# Mutations in an antibody Fv designed against a Campylobacterota gamma-glutamylcyclotransferase family protein

Target sequence: MCYKLFVYGTLKKGLCNHFYLHEATFLGEAITLQAYPLIAPKRWYPYLIDKPGKGKRIRGELYALNLATLKQIDRLEEHPRYYKRKVIEILVNGKRQEAFTYFFASFIPYWEFTFLEEFPSKEE

Starting Fv, with VH and VL each numbered sequentially: VH: QVQLKESGPGLVAPSQSLSITCTVSGFDSIFDIDHWVRQPPGKGLEWLGIISRAKYQKYDSALMSRLSISKDNSKSQVFLKMNSLQSTDTAMYYCASYNIFDPEDLNYWGQGTLVTVSA VL: DVLMTQTPLSLPVSLGDQASISCRSSQILLDDNGNDDLEWYLQKPGQSPKLLIYKVSNRASGVPDRFSGSGSGTDFTLKISGVEAEDLGVYYCFQSTHIKLTFGGGTQLEIK

The two are predicted to dock like this:
Amino acid sequence: MCYKLFVYGTLKKGLCNHFYLHEATFLGEAITLQAYPLIAPKRWYPYLIDKPGKGKRIRGELYALNLATLKQIDRLEEHPRYYKRKVIEILVNGKRQEAFTYFFASFIPYWEFTFLEEFPSKEE
Amino acid sequence: QVQLKESGPGLVAPSQSLSITCTVSGFDSIFDIDHWVRQPPGKGLEWLGIISRAKYQKYDSALMSRLSISKDNSKSQVFLKMNSLQSTDTAMYYCASYNIFDPEDLNYWGQGTLVTVSA
Amino acid sequence: DVLMTQTPLSLPVSLGDQASISCRSSQILLDDNGNDDLEWYLQKPGQSPKLLIYKVSNRASGVPDRFSGSGSGTDFTLKISGVEAEDLGVYYCFQSTHIKLTFGGGTQLEIK
Repeated sequence: MCYKLFVYGTLKKGLCNHFYLHEATFLGEAITLQAYPLIAPKRWYPYLIDKPGKGKRIRGELYALNLATLKQIDRLEEHPRYYKRKVIEILVNGKRQEAFTYFFASFIPYWEFTFLEEFPSKEE
Repeated sequence: QVQLKESGPGLVAPSQSLSITCTVSGFDSIFDIDHWVRQPPGKGLEWLGIISRAKYQKYDSALMSRLSISKDNSKSQVFLKMNSLQSTDTAMYYCASYNIFDPEDLNYWGQGTLVTVSA
Repeated sequence: DVLMTQTPLSLPVSLGDQASISCRSSQILLDDNGNDDLEWYLQKPGQSPKLLIYKVSNRASGVPDRFSGSGSGTDFTLKISGVEAEDLGVYYCFQSTHIKLTFGGGTQLEIK
């Protein structure tokens, strides 16, 4: 039944795709155990790059959801061609957990962009 | 080579709805961001909204109650819908497609479709 | 909303003159990546807009060297160093740093 999904982008509370999580249960704010590059070329939406140890630890949100919801989000992210779903380790209230997240599936020169620790960035 | 073509109704009566289809060809849409822009006759360009491949979307707040943008990636089509038309909605309507990672090479505009709102 | 103010609204020139078009934004256009997301477009009569300059000063592919952009923050300038007949039309600045994305009001470049 229950899958865990770490979201860092447009699926977060208050952002444009959050309605895909309407049947999901919010489990708390989370941070990734490892660093990853999180980039947002024009502030509109971010890309997470599967290069562990580069970038910053990413702040986001953890949700529990059913298979039907996970399949809908897979379609949104066009998994595995556009974004690739993978398991990562996160911290929620100091506790390590495993959760799915979505990494951009194609090559991008991520080093040309500012690495974020969260989206949207809190700074102006 | 990337090509965009708008297809719209031409003449529409006031208070009715507008639907325009933009068909995108010649490019893998992995990085596509699609914009809708309009231009009233003799006036400047006015941004209406965007939609991305991952369905990120935003609209002009003044129009959002009657404007929607949608996208069918399998058909490479982008749609604009606008309700409650008024004569001030008469304009040339453009779609434009951009690659946000390399805007120099991927700034493409359709030729536009004129929509006239008249009794 | 970000207001983009272009001056002048109309710019009559002789062929070979230098033309200068100003664009001022009501907010700073610097994005999280350290770029000002300011573009310039030319719309020739009866045509769709075409990109000339992106990120303030970078010429799009195929754009002649006589076009140059400069500025930062809120003040931006497009210069044309030796206007040719093919440069006639309406120039628009455009910002994409802030939602709602906004165009300037346009500058009509015309021959005297």

All structures and binding effects described here were predicted by computation, and none was measured.

## 1. VH p.Ile30Phe and VL p.Asn33Asp

The predicted interface of this double mutant was better than that of the starting Fv. In CDR-L1, Asp33 kept the contact with target Phe113 and the hydrogen bond to the Thr114 backbone, and traded a bond to the Pro41 backbone for another to Thr114. In CDR-H1, Ile30 had grazed target Ser106, and Phe30 also brushed Arg81. Neither mutation could be credited alone. Both were carried forward in the template, the best design so far.

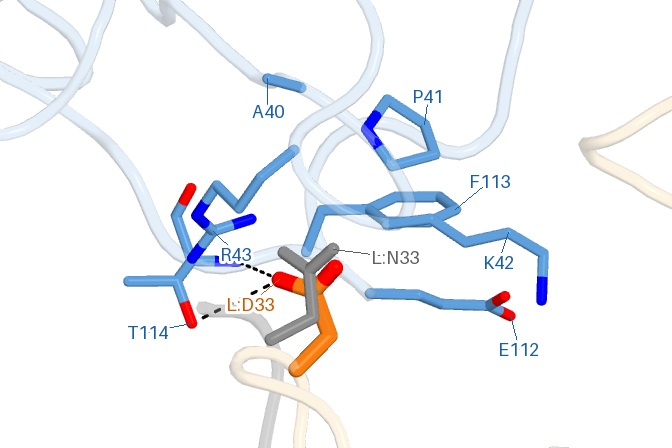
VL p.Asn33Asp near target Pro41, Phe113 and Thr114, with the old side chain gray, the new one orange and target residues blue. Dashes in these pictures mark polar contacts in a single prediction; the description keeps to bonds found in a majority of the models.

## 2. VL p.Asp32Tyr

This mutant was predicted to bind more tightly than the template. Asp32 in CDR-L1 had formed a salt bridge with target Arg43. Tyr32 lay against target Ala40, Arg43, Leu116, Phe119 and Ser121, kept its main-chain bond to Thr114, and hydrogen-bonded to the Ser121 backbone. Covering this partly hydrophobic patch with a ring probably outweighed the lost ion pair. The mutant became the template.

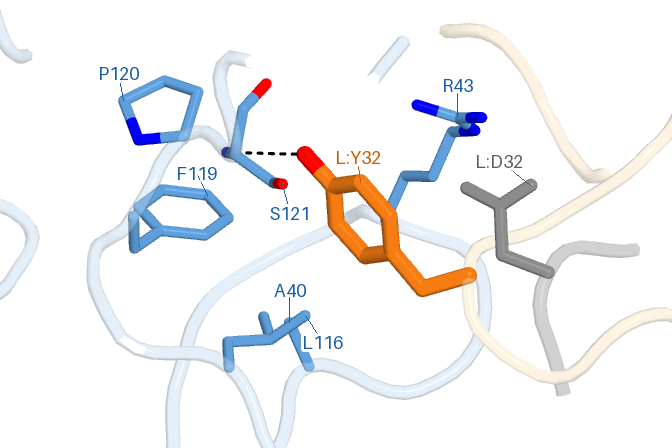
VL p.Asp32Tyr with target Ala40, Arg43, Leu116, Phe119 and Ser121.

## 3. VL p.Asp33Ser and VL p.Leu101Phe

In the predictions, this pair lost to the template by a wide margin. Ser33 still bonded to the target Thr114 backbone but no longer reached Phe113. In CDR-L3, Phe101 touched target Trp44 as leucine had, while VH Ile100 lost that residue. The shorter serine, crowding by the new ring, or both may have been responsible. Neither was retained.

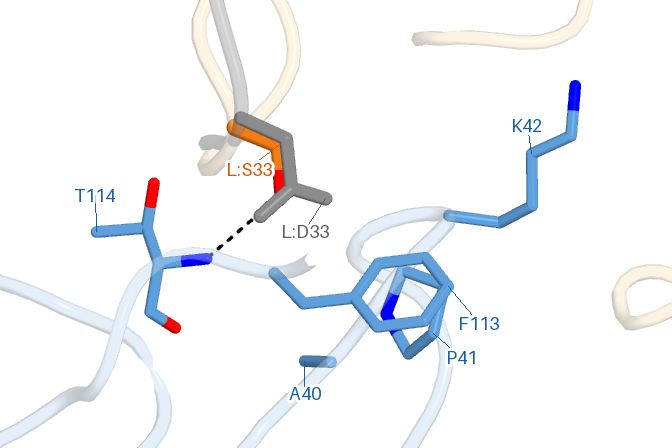
VL p.Asp33Ser with target Lys42, Phe113 and Thr114.

## 4. VL p.Ser96Asp

The modelled interface of this mutant was worse than the template's. Ser96 in CDR-L3 had hydrogen-bonded to target Lys42, and Asp96 formed a salt bridge instead. However, VL Glu39 lost its own bridge to Lys42, and VL Asp31 lost contact with it. The added carboxylate probably competed for a lysine already surrounded by acids. Serine was kept.

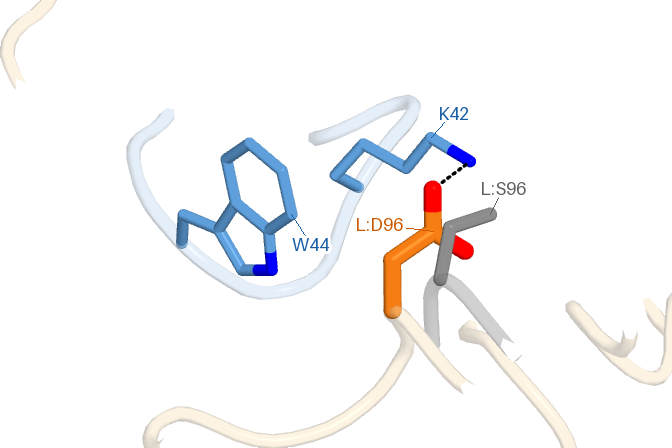
VL p.Ser96Asp with target Lys42 and Trp44.

## 5. VH p.Tyr56Phe and VL p.Ile99Leu

This mutant was expected to bind about as tightly as the template. In CDR-H2, Phe56 kept the tyrosine's contacts with target Cys16 and Tyr45 but not Thr10. In CDR-L3, Leu99 met target Trp44 as isoleucine had. Both conservative changes appeared tolerated, although opposing effects could have cancelled. The template was unchanged.

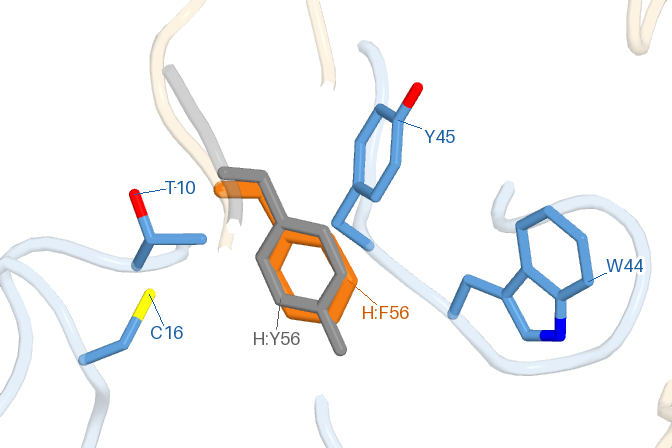
VH p.Tyr56Phe with target Thr10, Cys16, Trp44 and Tyr45.

## 6. VL p.Asp37Leu

This mutation was a loser for predicted binding. Leu37 in CDR-L1 touched target Lys42 as aspartate had, but the VL Glu39 salt bridge to that lysine disappeared, as did the contact of VH Ile100 with target Trp44. A hydrocarbon side chain probably disturbed the polar surroundings of the lysine's charge. Aspartate was kept.

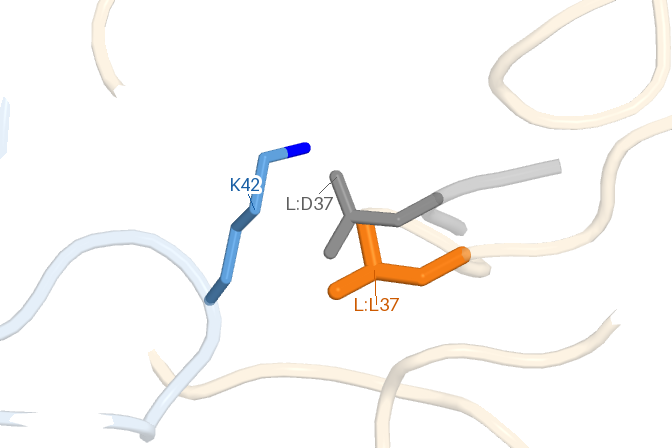
VL p.Asp37Leu beside target Lys42.

## 7. VL p.Tyr32Lys

The computed interface was far worse with this mutation than in the template. Lys32 touched only target Ser121, giving up the tyrosine's hydrogen bonds and its contacts with Ala40, Arg43, Leu116 and Phe119. A flexible cation seemed poorly suited to a hydrophobic patch bordered by an arginine. Tyrosine was kept.

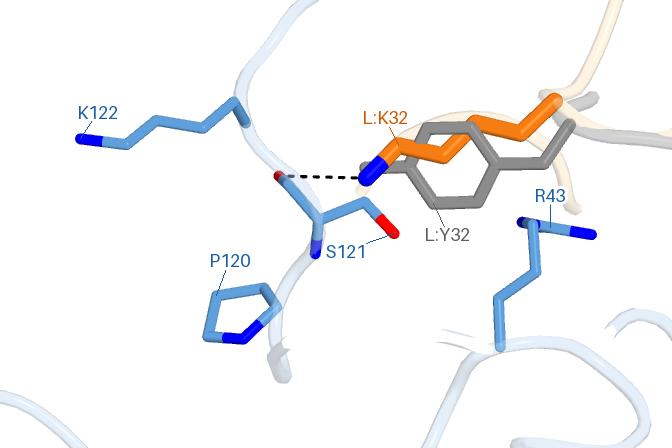
VL p.Tyr32Lys, with the old binder laid onto the new pose, near target Arg43, Pro120, Ser121 and Lys122.

## 8. VH p.Ser52Glu and VL p.Asp33Glu

The pair was predicted to bind less tightly than the template. In CDR-H2, Glu52 kept the serine's contact with target Tyr45 and added a hydrogen bond to Tyr82, while VL Glu33 engaged target Thr114 more extensively than aspartate had. Elsewhere, VH Lys55 gained a salt bridge to target Glu77, but VH Ala54 lost target Tyr82 and VH Asn73 lost its bond to target Glu78. The longer side chains may have displaced their neighbors, though the contacts gave no clear explanation. Both were discarded.

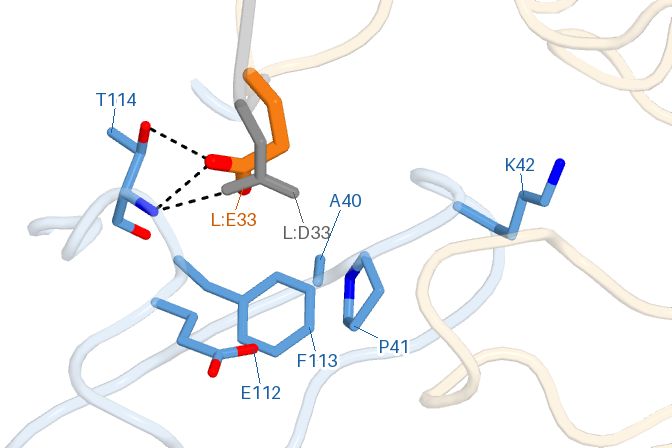
VL p.Asp33Glu with target Lys42, Phe113 and Thr114.

## 9. VH p.Ala54Pro and VL p.Leu101Ile

This pair was a winner for predicted binding. In CDR-H2, Pro54 extended the alanine's contact with target Tyr82 to Tyr83, and VH Ser52 gained a hydrogen bond to target Tyr45. VH Phe30 also settled against target Arg81. VL Ile101 touched target Trp44 as before. Proline may have stiffened the loop while offering a nonpolar ring to the tyrosines, but its effect was not isolated. Both mutations entered the template.

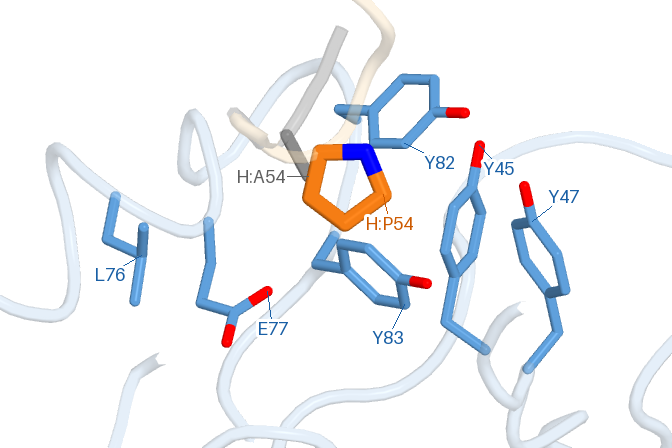
VH p.Ala54Pro with target Tyr45, Tyr82 and Tyr83.

## 10. VH p.Phe30Leu and VL p.Asp37Leu

The predicted interface of this mutant fell below the template's. VH Phe30 had rested against target Arg81 and Tyr82, whereas Leu30 engaged only Tyr82, adding a main-chain bond. VL Leu37 still touched target Lys42, but VL Glu39 again lost its salt bridge. Because p.Asp37Leu had been unfavorable alone, it may have accounted for the decline. Neither was retained.

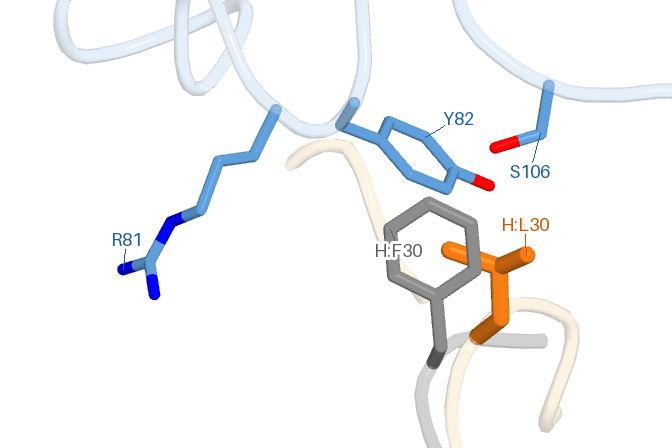
VH p.Phe30Leu with target Arg81, Tyr82 and Ser106.

## 11. VH p.Phe101Arg and VL p.Asp31Gly

This mutant was modelled as binding far less tightly than the template. Phe101 in CDR-H3 had nestled among target Pro41, Tyr47, Phe104, Ile108 and Phe113, of which Arg101 reached only Phe104. In CDR-L1, Gly31 lost the aspartate's contact with target Lys42, and neighboring Tyr32 and Asp33 each lost a hydrogen bond. Vacating a hydrophobic site and loosening CDR-L1 were both plausible causes. The template stood.

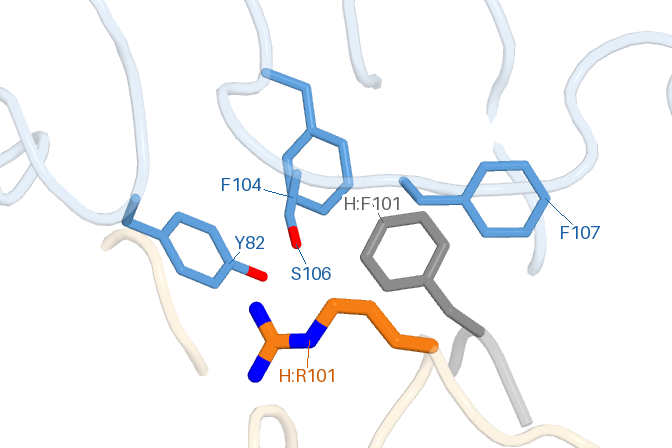
VH p.Phe101Arg, with the old binder laid onto the new pose, near target Tyr82, Phe104 and Phe107.

## 12. VH p.Phe30Tyr and VL p.Tyr32Arg

The predictions made this pair a heavy loser against the template. VH Tyr30 held neither target Arg81 nor Tyr82. VL Arg32 gained a salt bridge to target Glu124 and a bond to the Ala40 backbone, and kept Thr114 and Leu116, but lost Arg43, Phe119 and Ser121. As with lysine, a cation seemed a poor substitute for the ring, although VH Tyr30 may have contributed. Both were discarded.

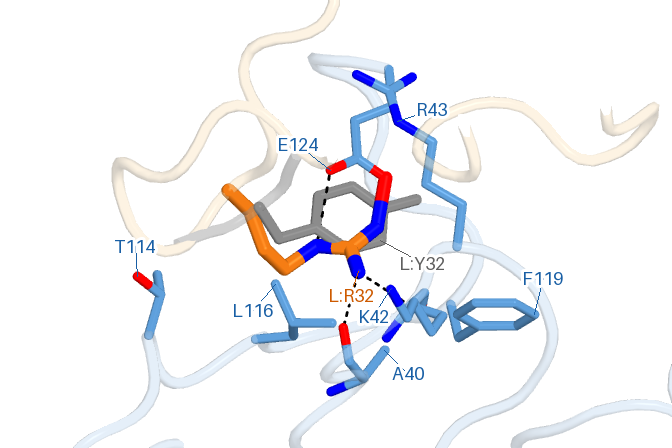
VL p.Tyr32Arg with target Ala40, Arg43, Leu116, Phe119 and Glu124.

## 13. VH p.Ile50Leu and VL p.Tyr32Phe

The computed interface of this mutant was much poorer than the template's. VL Phe32 stayed against target Ala40, Arg43 and Leu116, but lost Phe119, Ser121 and the main-chain bond to Thr114. In CDR-H2, Leu50 met target Trp44 as isoleucine had. The tyrosine hydroxyl may have anchored the ring to the Ser121 backbone, although altered packing at Trp44 could not be excluded. Neither was retained.

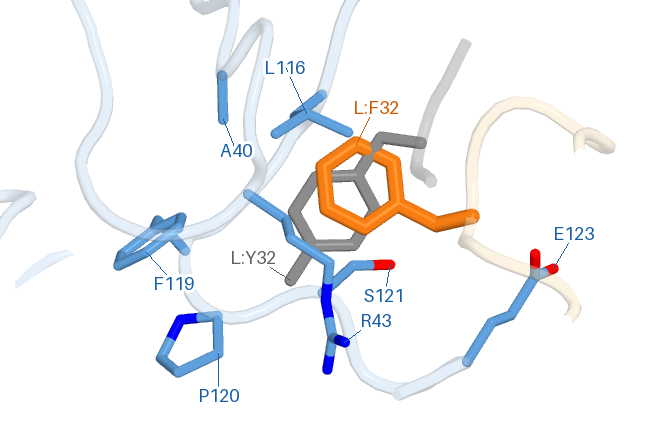
VL p.Tyr32Phe with target Ala40, Arg43, Leu116, Phe119 and Ser121.

## 14. VH p.Phe30Leu and VL p.Ile99Phe

This mutant was expected to bind less tightly than the template. VH Leu30 made no lasting target contact. VL Ile99 had spanned target Trp44 and Tyr45, but Phe99 touched only Trp44, which VH Ile100 lost. The bulkier ring may have fitted poorly there, though the two effects were not separated. Both were discarded.

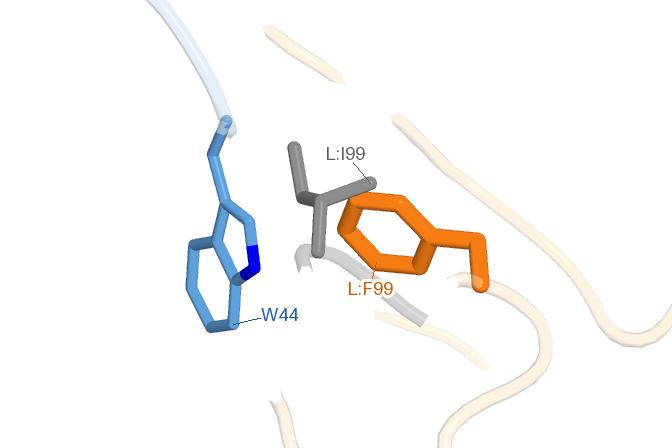
VL p.Ile99Phe, with the old binder laid onto the new pose, beside target Trp44.

## Final design and what the predictions favored

The best design was mutant 9, carrying VH p.Ile30Phe and p.Ala54Pro with VL p.Asp32Tyr, p.Asn33Asp and p.Leu101Ile. Its interface was modelled confidently and predicted to be far better than the starting one.

Final Fv: VH: QVQLKESGPGLVAPSQSLSITCTVSGFDSFFDIDHWVRQPPGKGLEWLGIISRPKYQKYDSALMSRLSISKDNSKSQVFLKMNSLQSTDTAMYYCASYNIFDPEDLNYWGQGTLVTVSA VL: DVLMTQTPLSLPVSLGDQASISCRSSQILLDYDGNDDLEWYLQKPGQSPKLLIYKVSNRASGVPDRFSGSGSGTDFTLKISGVEAEDLGVYYCFQSTHIKITFGGGTQLEIK

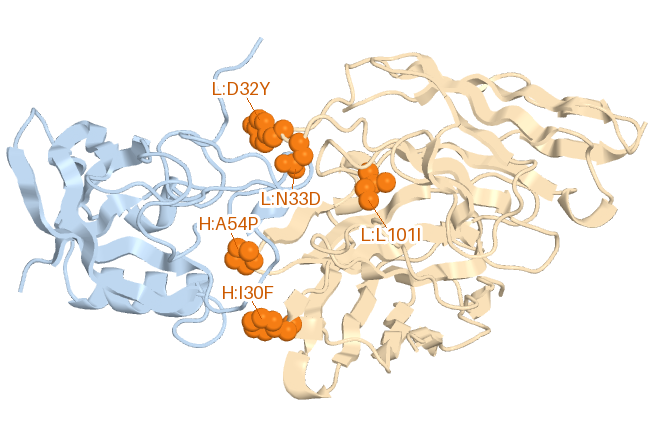
The final complex, with the target pale blue, the binder pale orange and side chains differing from the start as orange spheres.

The predictions most clearly favored tyrosine at VL position 32, covering the patch around target Leu116 and Phe119 and bonding to the Ser121 backbone. They also supported VH Phe101 in the hydrophobic site around target Tyr47, Ile108 and Phe113. Target Trp44 was best served by aliphatic side chains, with isoleucines at VH 33, 50 and 100 and VL 99 and 101. Target Lys42 suited the existing acids, VL Asp31, Asp37 and Glu39 and VH Asp105, alongside neutral VL Ser96.

On evidence from paired mutations, the predictions favored VL Asp33 beside target Phe113 and Thr114, and VH Phe30 and Pro54 around target Tyr82, where the unmutated VH Arg53 also formed a salt bridge with target Glu78. They disfavored replacing either anchoring ring with a cation, adding an acid at VL 96, placing leucine at VL 37 and, less certainly, putting phenylalanine against target Trp44. A new salt bridge did not help when it came at the cost of established contacts.